# A nanobody against a MarR-type helix-turn-helix protein

The starting design is a 112-residue nanobody that sits against its target, an HTH MarR-type domain-containing protein from Bacilli, using both its CDR loops and its framework. All structures and outcomes here come from computation, not measurement.

Target: MSLYEQVKRINEAEYTINRLVFKHYKQYLNSGITTQQAVLLDIVYLLKRITVGEIAIEMNISSSAVSQLIAKLEKKQYIKREVNPQNRREVFITLDDKGMEYFKKQDYVEQQVADKIYSKLSSIEIDELERIVNKLREIAMKEL

Starting nanobody: EVQLVESGGGLVQAGGSLRLSCVASGISLSYHAIAWYRQPPGNERDWVATIYDDITRLADSVKGRFTVSRDNAKNTLYLQMNSLEPEDTATYYCWDRQRDIWGQGTLVTVSS

Co-folded model of the target and the binder:
Amino acid sequence: MSLYEQVKRINEAEYTINRLVFKHYKQYLNSGITTQQAVLLDIVYLLKRITVGEIAIEMNISSSAVSQLIAKLEKKQYIKREVNPQNRREVFITLDDKGMEYFKKQDYVEQQVADKIYSKLSSIEIDELERIVNKLREIAMKEL
Amino acid sequence: EVQLVESGGGLVQAGGSLRLSCVASGISLSYHAIAWYRQPPGNERDWVATIYDDITRLADSVKGRFTVSRDNAKNTLYLQMNSLEPEDTATYYCWDRQRDIWGQGTLVTVSS
Repeated sequence: MSLYEQVKRINEAEYTINRLVFKHYKQYLNSGITTQQAVLLDIVYLLKRITVGEIAIEMNISSSAVSQLIAKLEKKQYIKREVNPQNRREVFITLDDKGMEYFKKQDYVEQQVADKIYSKLSSIEIDELERIVNKLREIAMKEL
Repeated sequence: EVQLVESGGGLVQAGGSLRLSCVASGISLSYHAIAWYRQPPGNERDWVATIYDDITRLADSVKGRFTVSRDNAKNTLYLQMNSLEPEDTATYYCWDRQRDIWGQGTLVTVSS
């Protein structure tokens, strides 16, 4: 069996797992926001207190496009503006109540997946999986 | 107790280099977005760089001259500053965005 065929089977297995998780937890994972809005929320969640300029860099879009996404998400209470106490000219974008709820639902699903699926692996299998995935990440960061 | 401690500042001639360190205690830096900010004399703190999940971002004013790296084994963030200009004179702070914790700062003075 070729390396390509083996990798293809690995990818197909991962896709199947993701599809089953989404199907089973659809009510927690279906937020009704656009793809670009979801990307913006992920960046805010990851970086916490972040400016429009920083978001524009991360998304590789204009600051005006970011401002439009922010306006829609702010109206829906996913995000809010807070002034930087160390620089009053700087405004941070942070999560608001709906944004925190959005990520709490995702965290709940992750906990369920760990408890129902990953718990069926031995500790040796989990440790090896973590090691291999981290190694692949390091290779991808170097090669791409 | 969670602390961030910057070091490595000092007096340097224009065109020179410095490496700043930010050592964390009481937390692991591995999972956190950490930023470098600088405060020029008489001014507000300005963003310089961020590192998160092995991705680095730099302000336009320092691109090509500064780099950020992290040594997780030493729980330390680095800011390598090359081709320094007098306009880089500032107190440099590291900031844990998640905990909203700042270091005490380290002064960098670039003389012409």

Residues are numbered sequentially along each chain, not by an antibody scheme. The binder's CDR2 lies against helical target residues, including Leu46, Leu47 and Glu58. CDR3 meets the target loop at Lys48 and Arg49, while the framework reaches another loop, from Gln86 to Glu90. Each mutant is made from the best design so far, called the template, and compared with it.

## Y52G

What happens when Y52G removes a CDR2 side chain? The edit is computed to be unfavorable. In the template, binder Tyr52 rests on target Leu46, Leu47 and Glu58, and hydrogen-bonds to that glutamate. Glycine has neither ring nor hydroxyl, and the mutant finds no reliable pose. Tyrosine stays.

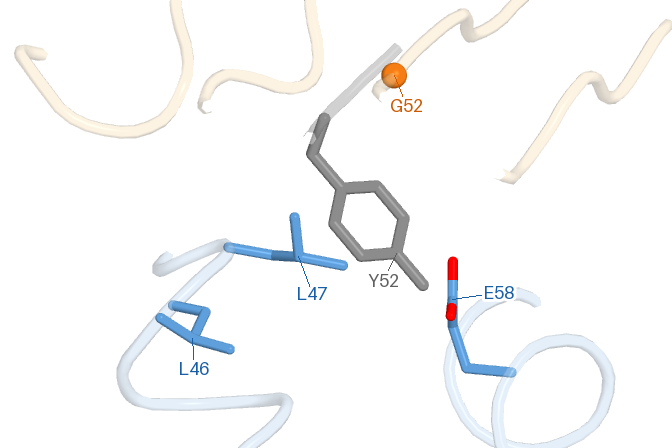
Y52G beside target Leu46, Leu47 and Glu58, with the old side chain in gray, the new residue in orange and the target in blue. Throughout, dashed lines are the polar contacts of just the one model drawn; a bond that most other predictions lack is treated as absent in the text.

## D53H + R57L

How does CDR2 respond to D53H + R57L, which replaces two charged residues? This pair is computed to be favorable, and becomes the template.

Binder Asp53 gives up its salt bridge to target Arg137, and histidine only grazes target Met141. Binder Arg57 gives up its salt bridge to target Glu58, but leucine nestles against target Glu54, Ile57 and Glu58. Nearby, binder Thr50 gains a hydrogen bond to target Glu54, and binder Ile55 settles onto target Leu47 and Glu58, while binder Tyr52 lets go of Glu58. Closer packing may outweigh the exposed salt bridges, though neither edit can be credited alone.

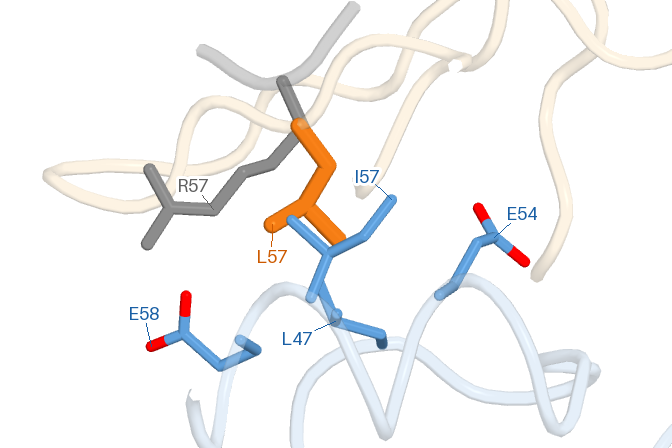
R57L with target Leu47, Glu54, Ile57 and Glu58.

## A33M + Y52I

What comes of A33M + Y52I, a longer side chain in CDR1 and a branched one in CDR2? The result is computed to be strongly unfavorable, with no dependable pose. In the template, binder Ala33 touches target Leu47, and binder Tyr52 covers Leu46 and Leu47. Methionine may crowd this patch, or isoleucine may cover it less well than a flat ring.

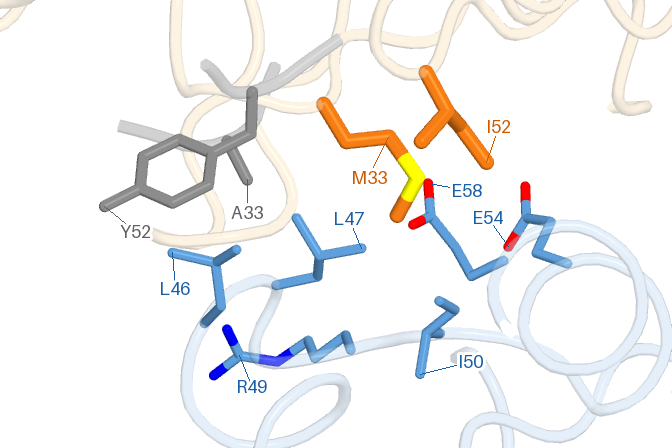
A33M + Y52I with target Leu46, Leu47, Arg49, Ile50, Glu54 and Glu58.

## L58I + R97F

And L58I + R97F, which reshapes a CDR2 leucine and puts a ring in CDR3? Together they are computed to be highly unfavorable, and the placement becomes uncertain. Binder Leu58 only brushes target Ile57. Binder Arg97, however, hydrogen-bonds with target Arg49 and forms a salt bridge to target Glu54. Phenylalanine has no charge or side-chain donor, making it the likelier cause.

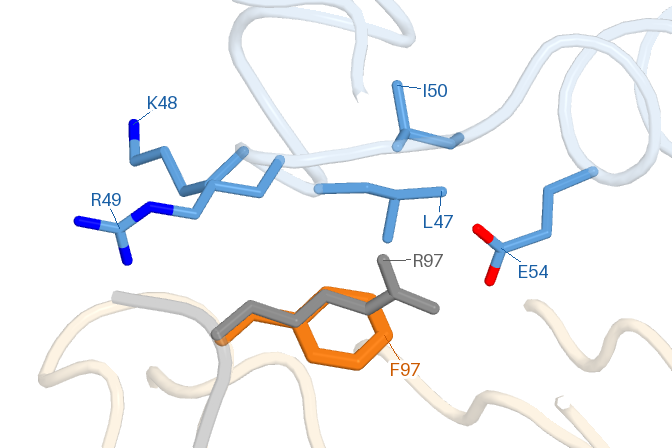
R97F, overlaid on the template's pose, with target Leu47, Lys48, Arg49, Ile50 and Glu54.

## I55N

How does I55N fare, making a CDR2 side chain polar at similar size? It is computed to be unfavorable. Binder Ile55 lies against target Leu47 and Glu58, whereas asparagine keeps no lasting contact. Binder Tyr52 recovers its hydrogen bond to target Glu58, but this apparently does not repay the lost nonpolar packing.

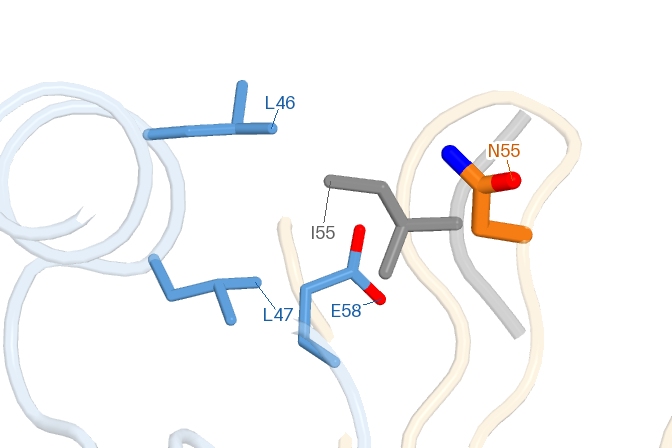
I55N with target Leu46, Leu47 and Glu58.

## W95N + R97H

What does W95N + R97H do to CDR3? The combination is computed to be unfavorable, and the nanobody adopts a different pose. Binder Trp95 lays its broad ring on target Arg49 and Phe92, while asparagine holds on to nothing steadily. Binder His97 hydrogen-bonds to the backbone of target Leu46 and leans on Lys48, but lacks arginine's links to target Arg49 and Glu54. Either loss could matter.

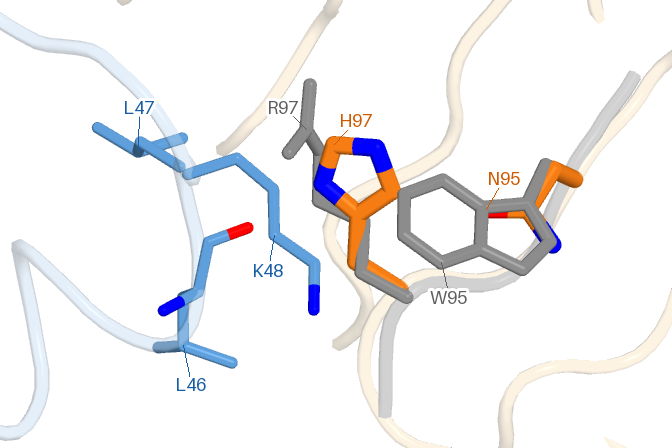
W95N + R97H, with the template overlaid on the new pose, near target Leu46, Leu47 and Lys48.

## Y52R + R97G

Suppose Y52R + R97G adds an arginine to CDR2 and takes one from CDR3: what follows? A strongly unfavorable change is computed, and no convincing pose emerges. Binder position 52 now presents a charge to the patch at target Leu46 and Leu47, and binder Gly97 has no side chain to reach target Glu54. Net charge is unchanged, which suggests that where the charge sits matters.

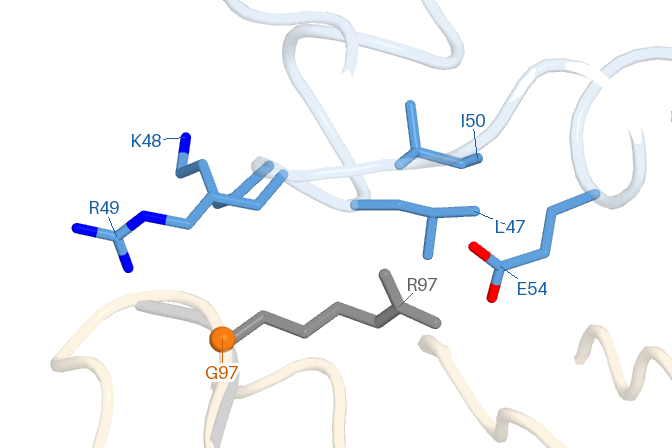
R97G, overlaid on the template's pose, with target Leu47, Lys48, Arg49, Ile50 and Glu54.

## L57T

What is the effect of L57T, a smaller, more polar residue in CDR2? It is computed to be very unfavorable, leaving no trustworthy pose. Binder Leu57 spans target Glu54, Ile57 and Glu58. Even glutamates offer nonpolar carbons to pack against, and threonine is probably too short to cover them.

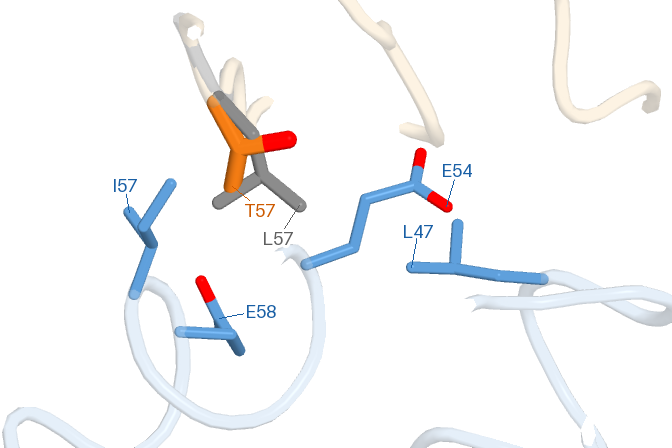
L57T, overlaid on the template's pose, with target Leu47, Glu54, Ile57 and Glu58.

## R97Q

Where does R97Q, a neutral amide in CDR3, leave the design? Alone, this edit is computed to be strongly unfavorable, with the pose unresolved. Glutamine can donate hydrogen bonds, but it is shorter than binder Arg97 and cannot form its salt bridge to target Glu54. Polarity by itself seems insufficient.

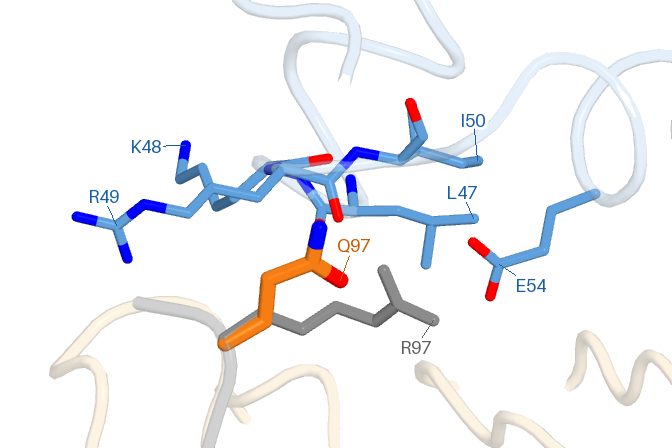
R97Q, overlaid on the template's pose, with target Leu47, Lys48, Arg49, Ile50 and Glu54.

## L57F

What about L57F, a larger hydrophobic residue in CDR2? This is computed to be sharply unfavorable, and yields no secure placement. A rigid ring may not fit where binder Leu57 lies among target Glu54, Ile57 and Glu58. Taken with threonine, this suggests that size and shape count alongside hydrophobicity.

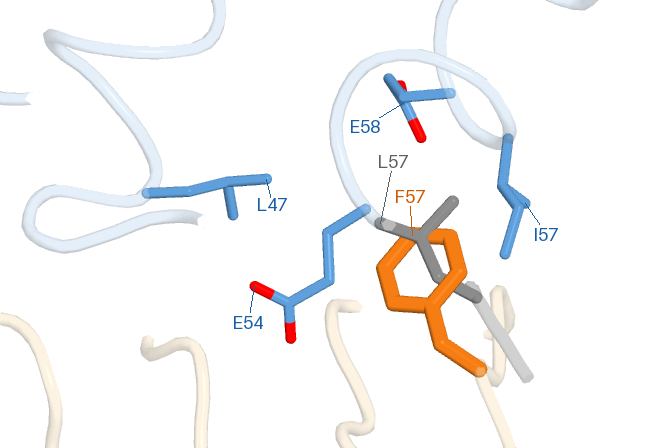
L57F with target Leu47, Glu54, Ile57 and Glu58.

## Y52T + L57R

How does Y52T + L57R behave, shrinking one CDR2 residue and restoring another to its starting identity? The mutant is computed to be very unfavorable, without a settled pose. It gives up the binder's ring on target Leu46 and Leu47, and the binder's leucine on target Glu54, Ile57 and Glu58. Since the starting design docks with Arg57, losing tyrosine may be the larger problem, though this pair cannot prove it.

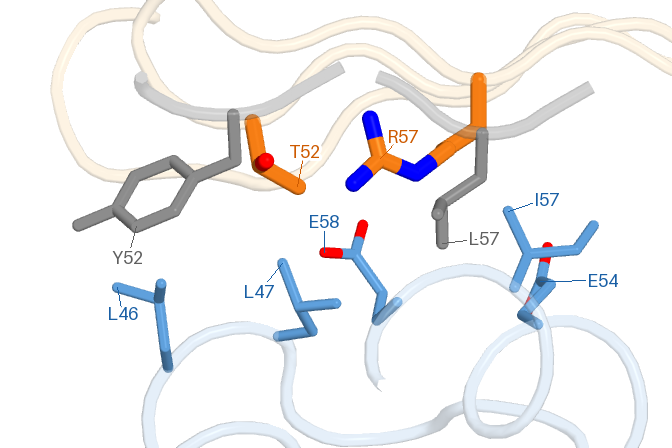
Y52T + L57R with target Leu46, Leu47, Glu54, Ile57 and Glu58.

## D54Y + Q98W

What happens when D54Y + Q98W adds aromatic rings to CDR2 and CDR3? The outcome is computed to be highly unfavorable, and the model cannot place the binder with confidence. In the template, binder Asp54 touches target Met141 and binder Gln98 rests against target Lys48. Either ring might be too bulky for its spot.

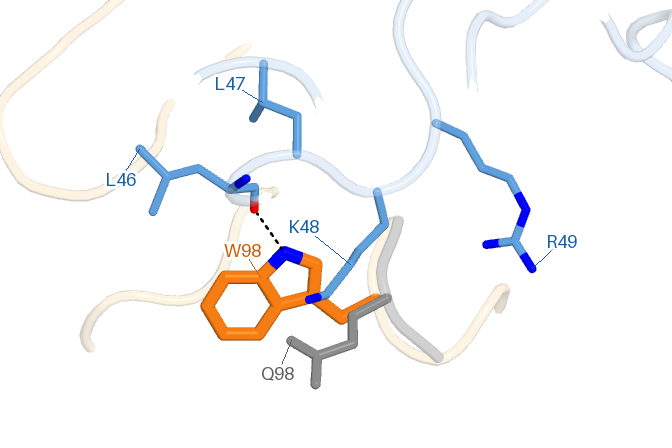
Q98W with target Leu46, Leu47, Lys48 and Arg49.

## T56I + R99N

How about T56I + R99N, which makes a CDR2 residue nonpolar and a CDR3 residue neutral? These edits are computed to be favorable, and both pass into the template. Neither binder position contacts the target steadily, before or after, so the contacts do not explain the gain.

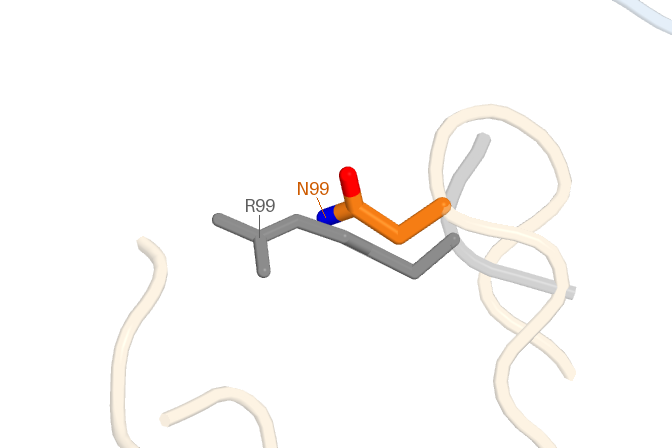
R99N, with no target residue near enough to be drawn.

## R97V

What does the template make of R97V, a short branched residue in CDR3? The change is computed to be strongly unfavorable, and no credible pose is found. Valine keeps the backbone atoms through which binder Arg97 bonds to target Arg49, but has neither the reach nor the charge to engage target Glu54.

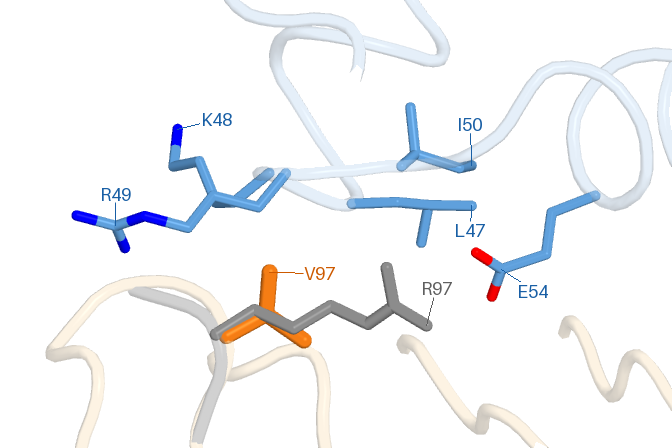
R97V, overlaid on the template's pose, with target Leu47, Lys48, Arg49, Ile50 and Glu54.

## R97K

And R97K, which exchanges one basic residue for another? It is computed to be favorable, and is kept. Binder Lys97 retains the salt bridge to target Glu54 and its own backbone's hydrogen bond to target Arg49. It drops arginine's bond to the Arg49 backbone, instead bonding to the backbones of target Leu47 and Lys48 and packing against Lys48. A long, positive side chain seems to be what this site needs, and lysine's compact tip may suit these carbonyls better.

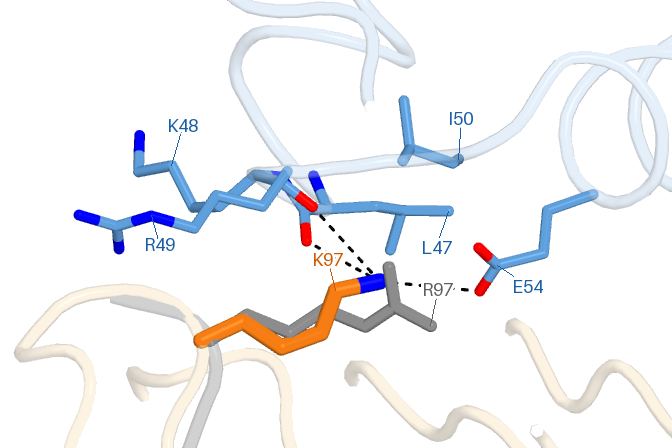
R97K with target Leu47, Lys48, Arg49, Ile50 and Glu54.

## The resulting design

The best design carries D53H + T56I + R57L + R97K + R99N. It is computed to be far more favorable than the start, with moderate confidence in the predicted interface.

Final nanobody: EVQLVESGGGLVQAGGSLRLSCVASGISLSYHAIAWYRQPPGNERDWVATIYHDIILLADSVKGRFTVSRDNAKNTLYLQMNSLEPEDTATYYCWDKQNDIWGQGTLVTVSS

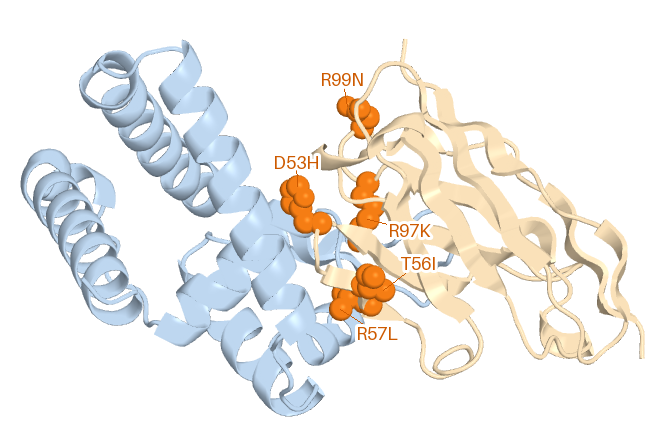
The whole final complex, with the target in pale blue, the binder in pale orange and the side chains that differ from the start as orange spheres.

## What this target wants

The predictions favor a long, positive side chain at binder position 97, lysine over arginine, to pair with target Glu54 and bond to the neighboring loop's backbone. In CDR2 they favor nonpolar packing: Tyr52 on target Leu46 and Leu47, Ile55 on target Leu47 and Glu58, and leucine at 57 across target Glu54, Ile57 and Glu58.

Binder Trp95 on target Arg49 and Phe92 appears worth keeping, although it is never edited alone. The binder's framework contacts persist untested, with Tyr37, residues 44 to 46 and Trp102 on the target's Gln86 to Glu90 loop, and Trp47 at target Glu54.

The predictions argue against neutral residues at binder position 97, losing the ring at 52, asparagine at 55, and threonine or phenylalanine at 57. Added bulk at binder positions 33, 54 and 98 is also suspect, though that evidence comes only from paired edits.